# Side-chain swaps in a minibinder for a HEPN domain-containing protein

The target was a HEPN domain-containing protein from Enterobacterales, possibly a single domain of it.

Target sequence: MAKLPFTKQELTRAWRDATAVSNVEARQNPHRLLLFYAVECGLKAVFLTQRNLDIIDEDNAVILSHDLNKIANLVLLPKAQLLPEGVSMKNCNINKTSTPRNCHVSQLNQVWRYGGKLTGPGTITDLMLEQKLLQINAWINKEL

Starting binder: SDADASPEEKVEHPKLLRELAEALESDMEIKDKRKELARIRKEVAKGKSKRGKRFLRMVRNNEKVLARAYAAEAAQ

The predicted pose of the binder on its target:
């Protein structure tokens, strides 16, 4: 459905601007959400750069997924830098039943848009994902 | 328009486009991605439509990206 074409210059500007606004001490979810979108724009700009293209056309729009790990694979991001595919939010009570909330990485923007917090057992927190997004941004900066 | 573009104008190679996307999105080794794109290129080349020529250019452009990456990996 999203049929608006965007240029490499526009995607690069969006990457740079959203990164700058997100660059604060003690980030909160709105900053992480901006960082998520910055990385998406940056990876798409890298995609165009690698292919010597100036704009996302209809055919490439079909290839360019909204899933950050899929875009990262398209641009050959090192596998060690990929985001984990699944994360968990705190269980919530629905009709007196504790209900698990497992999220795919493609839903990470929803978690941060609606004030969610990653608290799953084990090791994956909002801060850890924030740091992985920053690492991907450093890679994007080298590739642009 | 509601009638959409004719089937050949918009979806001439819907299966091959999906296969291209799947190969590029995957975590396959670069050499295996190159093999898959070569297969897709061969299939597209059988057709002679103008839309097929655009798709062929897209496949070849992605092959160039993979070739450069493969060469860079080998130089490491």

None of these binders was made or assayed, so every structure and binding effect is a computed prediction.

## 1. N61T

Swapping binder N61 for threonine raised the predicted affinity. On helix 3, the asparagine had rested against target R51 and hydrogen-bonded to its backbone. Threonine kept the packing but lost the bond, so the contacts did not explain the gain. N61T was carried forward.

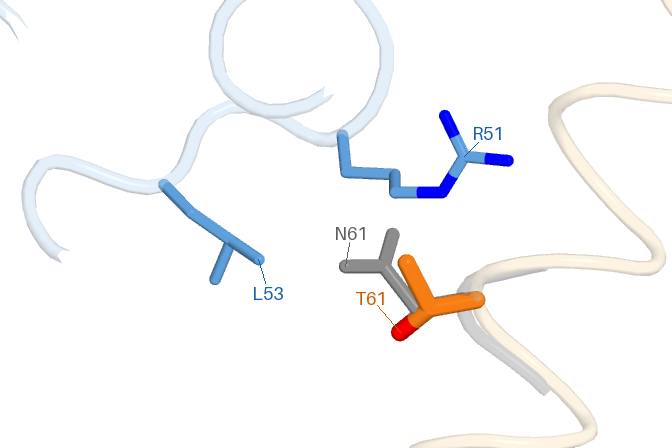
N61T beside target R51 and L53, with the old side chain in gray, the new one in orange and target residues in blue. Here and below, any dashes link polar atoms that lie close in one sampled model; some don't hold up in repeat predictions, and the text doesn't count them.

## 2. A5M and V65I

With A5M and V65I, the variant outperformed the best design so far in silico. Loop position 5 had no lasting target contact before or after. On helix 3, I65 lay against target Q50 and R51 as valine had, and its extra carbon may have improved the fit, though neither swap was tried alone.

Around target D59, binder H13 gained a hydrogen bond and L17 gained packing, while R54 lost its salt bridge. The binder's own R51 came against target E58. Binder L24 and K33 lost hydrogen bonds to the backbone of target L74 and N73, respectively. Both swaps were kept.

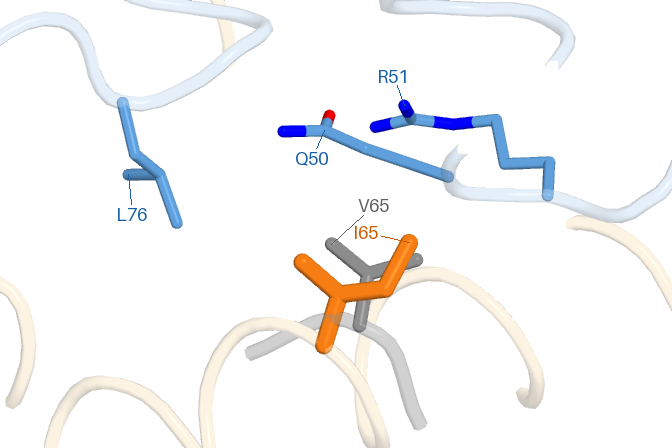
V65I with target Q50, R51 and L76.

## 3. E25R and N62D

The combination of E25R and N62D was predicted to bind more tightly. On helix 1, R25 preserved the glutamate's packing against target K70 and L74 and its backbone hydrogen bond to N73. It also reached the backbone of target V62, I63 and L64, whose carbonyls are natural partners for arginine's hydrogen-bond donors.

On helix 3, D62 turned a hydrogen bond with target R51 into a salt bridge, and elsewhere binder L20 gained contact with target I63. Either swap could have supplied the improvement, and both were carried forward.

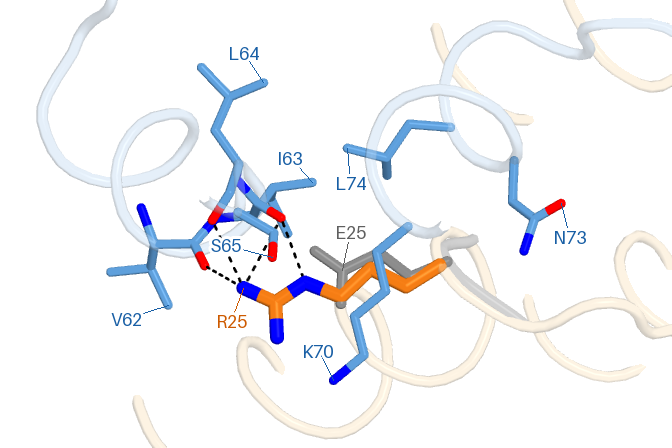
E25R among target V62, I63, L64, S65, K70, N73 and L74.

## 4. D27L

D27L was far inferior by the score to the best design so far. Binder D27, in the loop after helix 1, had made a backbone hydrogen bond to target K79, whereas the leucine variant could not be placed reliably. Leucine has the same backbone groups, so aspartate may have mattered for shaping the loop or complementing the lysine's charge.

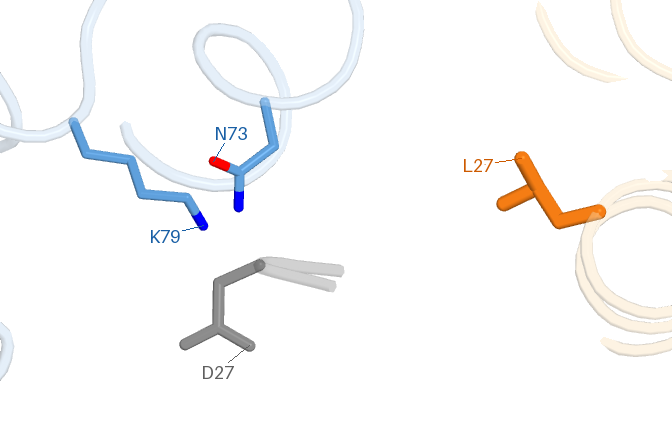
D27L laid onto the earlier design's pose, near target N73 and K79.

## 5. L24Y and R51Y

Predicted affinity fell sharply with binder swaps L24Y and R51Y, and no dependable binding arrangement emerged. L24 on helix 1 had sat against target L74, while binder R51 on helix 3 had formed salt bridges with target E58 and D59. Tyrosine could have crowded the first site and could not supply the positive charge at the second, but the effects were not separated.

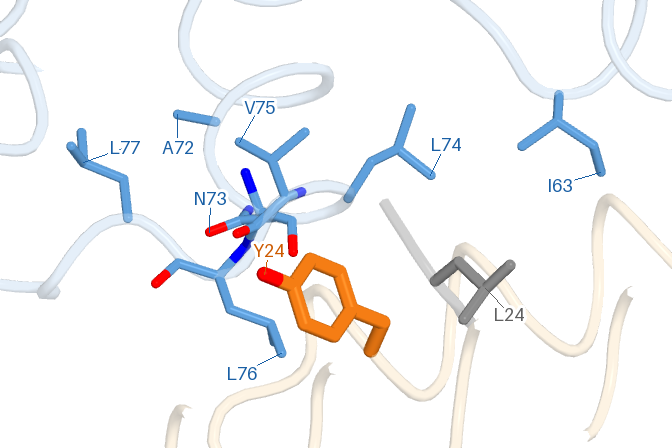
L24Y laid onto the earlier design's pose, with target I63, A72, N73, L74, V75, L76 and L77.

## 6. D27M

Methionine at binder position 27 badly underperformed in silico. The model no longer settled on a complex, leaving nothing to compare with D27's backbone bond to target K79. Since flexible methionine fared like branched leucine, losing aspartate seemed a likelier cause than the replacement's shape.

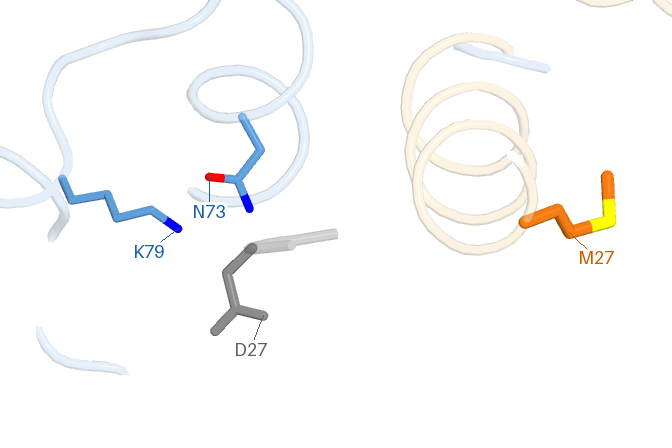
D27M laid onto the earlier design's pose, beside target N73 and K79.

## 7. A21W and L24F

Together, A21W and L24F were predicted to destabilize the complex severely, and the binder's placement became uncertain. These helix 1 positions had met target I63 and L74, respectively. Aromatic rings can suit such hydrophobic partners, but a face that fitted with alanine and leucine may have lacked room for one or both.

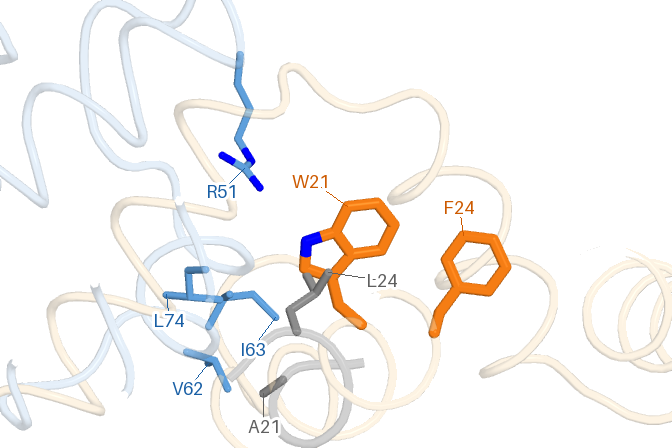
A21W and L24F laid onto the earlier design's pose, near target R51, V62, I63 and L74.

## 8. R25D

The R25D variant was predicted to bind much more weakly. Aspartate still touched target K70, kept the backbone bond to N73 and added another hydrogen bond to that residue. However, it lost the packing against target L74 and the bonds to the backbone of V62, I63 and L64. This single swap suggested that arginine's reach and donor groups were worth more than a negative charge near K70.

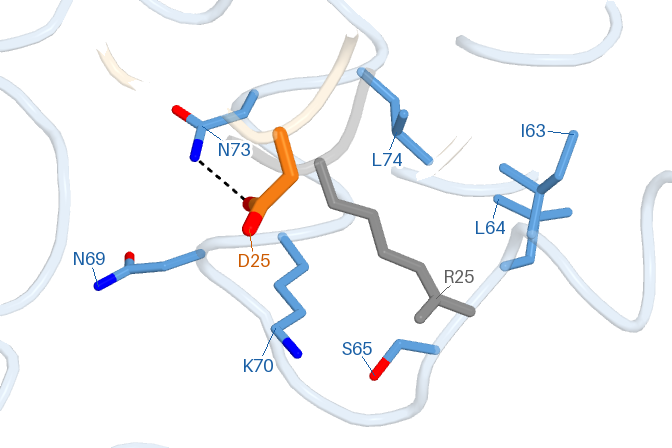
R25D with target I63, L64, S65, N69, K70, N73 and L74.

## 9. L24Y and I65F

Pairing L24Y with I65F gave a far lower predicted affinity and no trustworthy docking. Binder L24 had contacted target L74, and I65 had covered target Q50 and R51. Added bulk on either helix might have disrupted the fit. Every aromatic at position 24 had accompanied a large drop, but always with a second swap, so its share remained unclear.

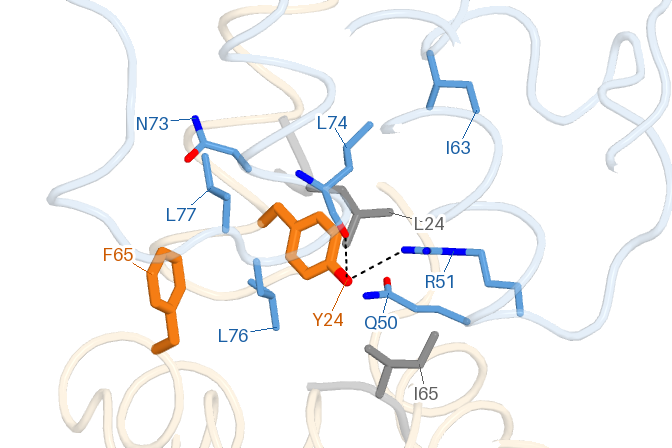
L24Y and I65F with target Q50, R51, I63, N73, L74, L76 and L77.

## 10. K33E

By the score, K33E was greatly inferior to the best design so far. Binder K33 on helix 2 had only grazed target N73, yet the glutamate variant had no well-defined position on the target. So slight a contact did not explain the drop, and the charge reversal may have acted within the binder.

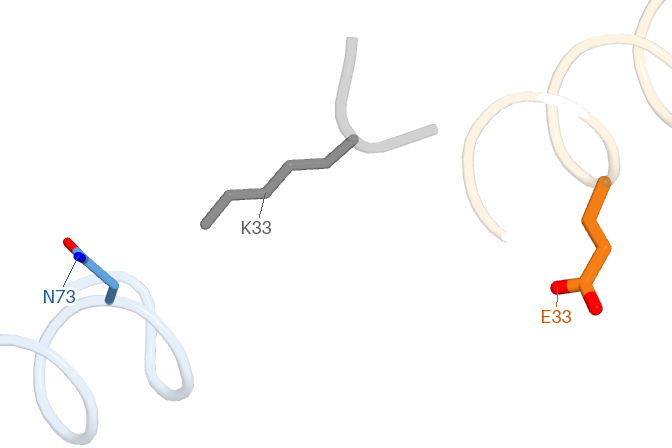
K33E laid onto the earlier design's pose, near target N73.

## 11. D27N and M28Q

The loop swaps D27N and M28Q were predicted to weaken binding greatly, and the modelled complex became unreliable. Binder D27 had bonded through the backbone to target K79, which M28 had just brushed. Asparagine is nearly aspartate's shape but neutral, so the result fitted a role for the charge, although M28Q could also have been responsible.

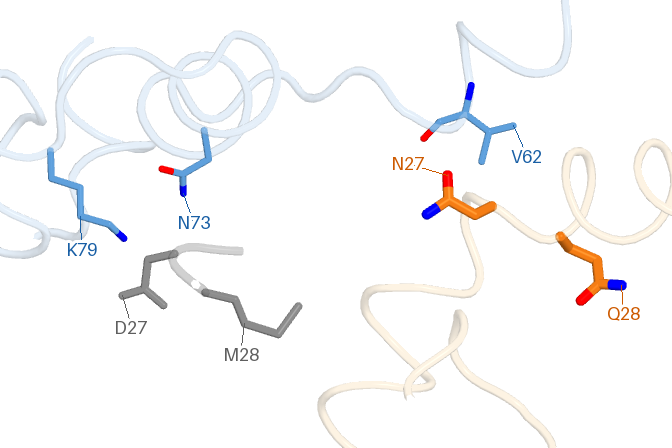
D27N and M28Q laid onto the earlier design's pose, with target V62, N73 and K79.

## 12. I65W

I65W underperformed the best design so far in silico. Tryptophan retained isoleucine's contacts with target Q50 and R51 and extended to L76. Binder I30 also reached target L76, while binder K33 and R68 hydrogen-bonded to the backbone of target N73 and Q50, respectively.

In exchange, binder H13 lost its bond to target D59, and binder R51 no longer lay against target E58. The large ring may have shifted the binder, gaining contacts on one side at a greater cost on the acidic side.

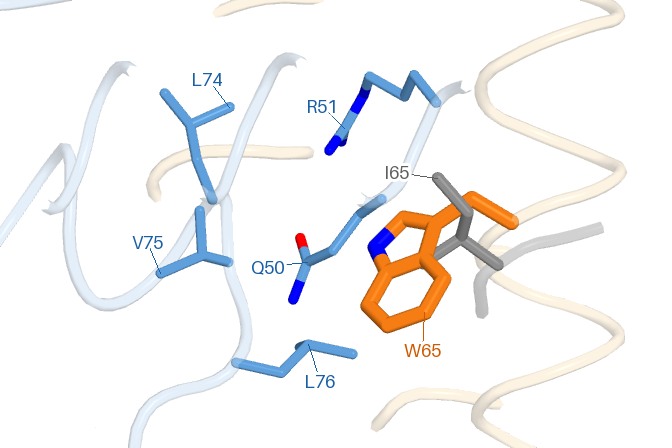
I65W against target Q50, R51, L74, V75 and L76.

## 13. M58L and I65F

With M58L and I65F on helix 3, predicted affinity was much lower, and the binder docked differently. M58 had spanned target D59, N60 and I63, but L58 met Q50 and L76 instead. F65 left target Q50 and R51 for L74. Losing methionine's reach or adding the ring could each have disfavored the earlier arrangement.

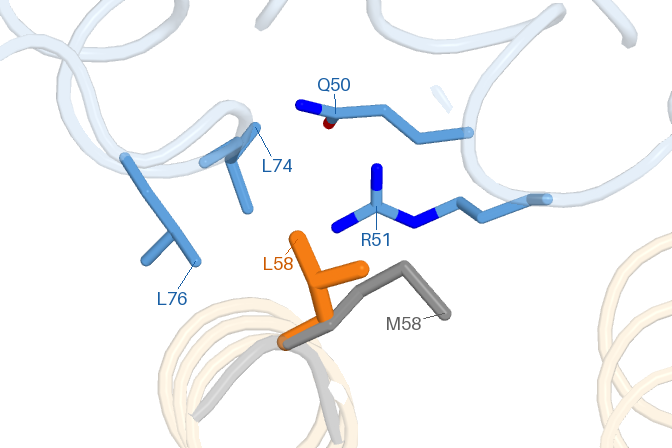
M58L with the old binder laid onto the new pose, near target Q50, R51, L74 and L76.

## 14. K33M

K33M was predicted to destabilize the complex heavily, and the model could not seat the binder with any certainty. Methionine kept much of lysine's length without its charge. As glutamate had also fared poorly, the positive charge may have mattered, though K33's faint contact with target N73 did not show why.

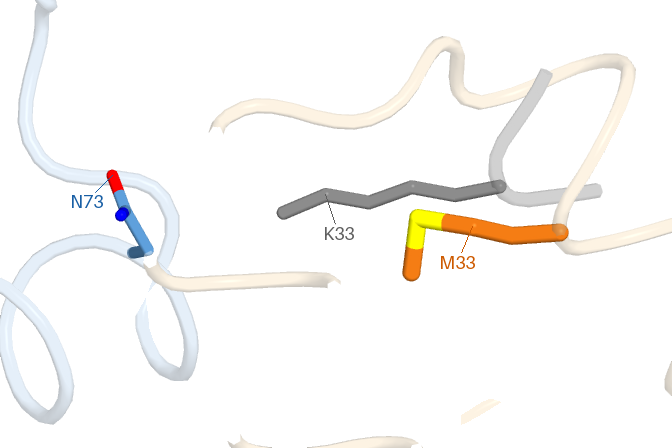
K33M laid onto the earlier design's pose, beside target N73.

## 15. L66V

Shortening binder L66 to valine lowered the predicted affinity. From helix 3, leucine had nestled against target L76, which valine hardly reached. Binder R51 also lost its packing with target E58. The longer side chain was probably needed to close the hydrophobic contact.

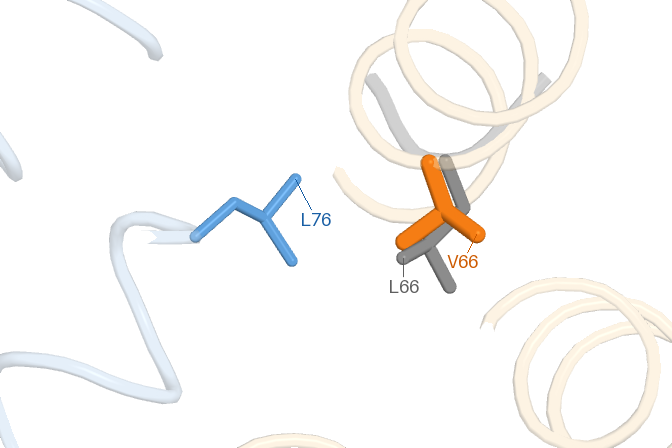
L66V opposite target L76.

## 16. R25M and I65L

The variant carrying R25M and I65L was far inferior by the score. M25 lay along target I63, L64, S65, K70 and L74 and kept the backbone bond to N73, but could not donate arginine's hydrogen bonds. L65 still met target Q50 and R51, while binder L20 and L24 lost contact with target I63 and L74, respectively. The missing donors were a plausible cause, consistent with R25D, but I65L may have contributed.

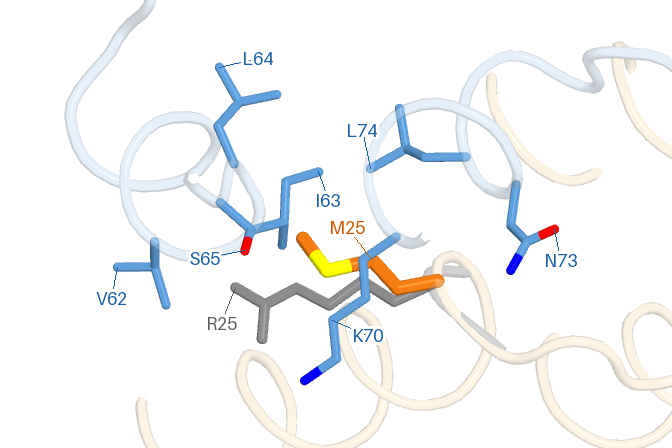
R25M among target V62, I63, L64, S65, K70, N73 and L74.

## The best design and what the target wants

The best design overall came from variant 3 and carried A5M, E25R, N61T, N62D and V65I. It far outperformed the starting binder in silico, with a confidently predicted interface.

Final binder: SDADMSPEEKVEHPKLLRELAEALRSDMEIKDKRKELARIRKEVAKGKSKRGKRFLRMVRTDEKILARAYAAEAAQ

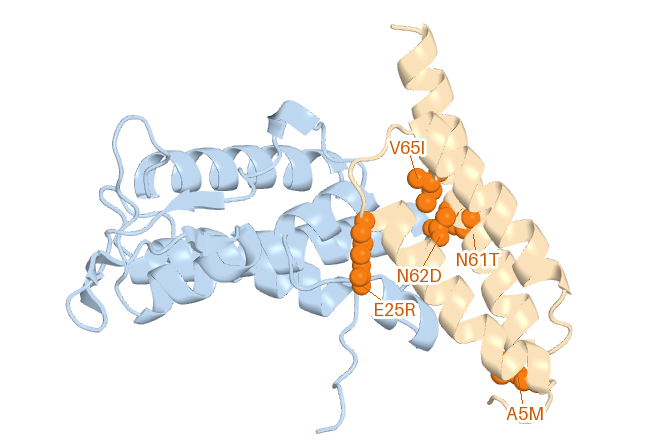
The final complex, with the target in pale blue, the binder in pale orange and the side chains that differ from the start as orange spheres.

On helix 1, the predictions favored a compact hydrophobic face, with binder L17, L20 and A21 against target I63 and L24 against target L74. Position 25 did best as arginine, whose length and donor groups reached the backbone of target V62 to L64.

On helix 3, they favored complementary charges: binder R51 toward target E58 and D59, supported by binder H13 from helix 1, and binder D62 toward target R51. Around these, the preferred packing came from binder M58 over target D59, N60 and I63, T61 against target R51, I65 over target Q50 and R51, and a full-length leucine at 66 against target L76. Several of these preferences rested only on paired swaps.

The predictions argued against shortening binder R25 or L66, placing tryptophan at 65, or replacing D27 or K33, even though their contacts looked modest. Aromatics at 21, 24 and 51 were also disfavored, although they were only tried in combination.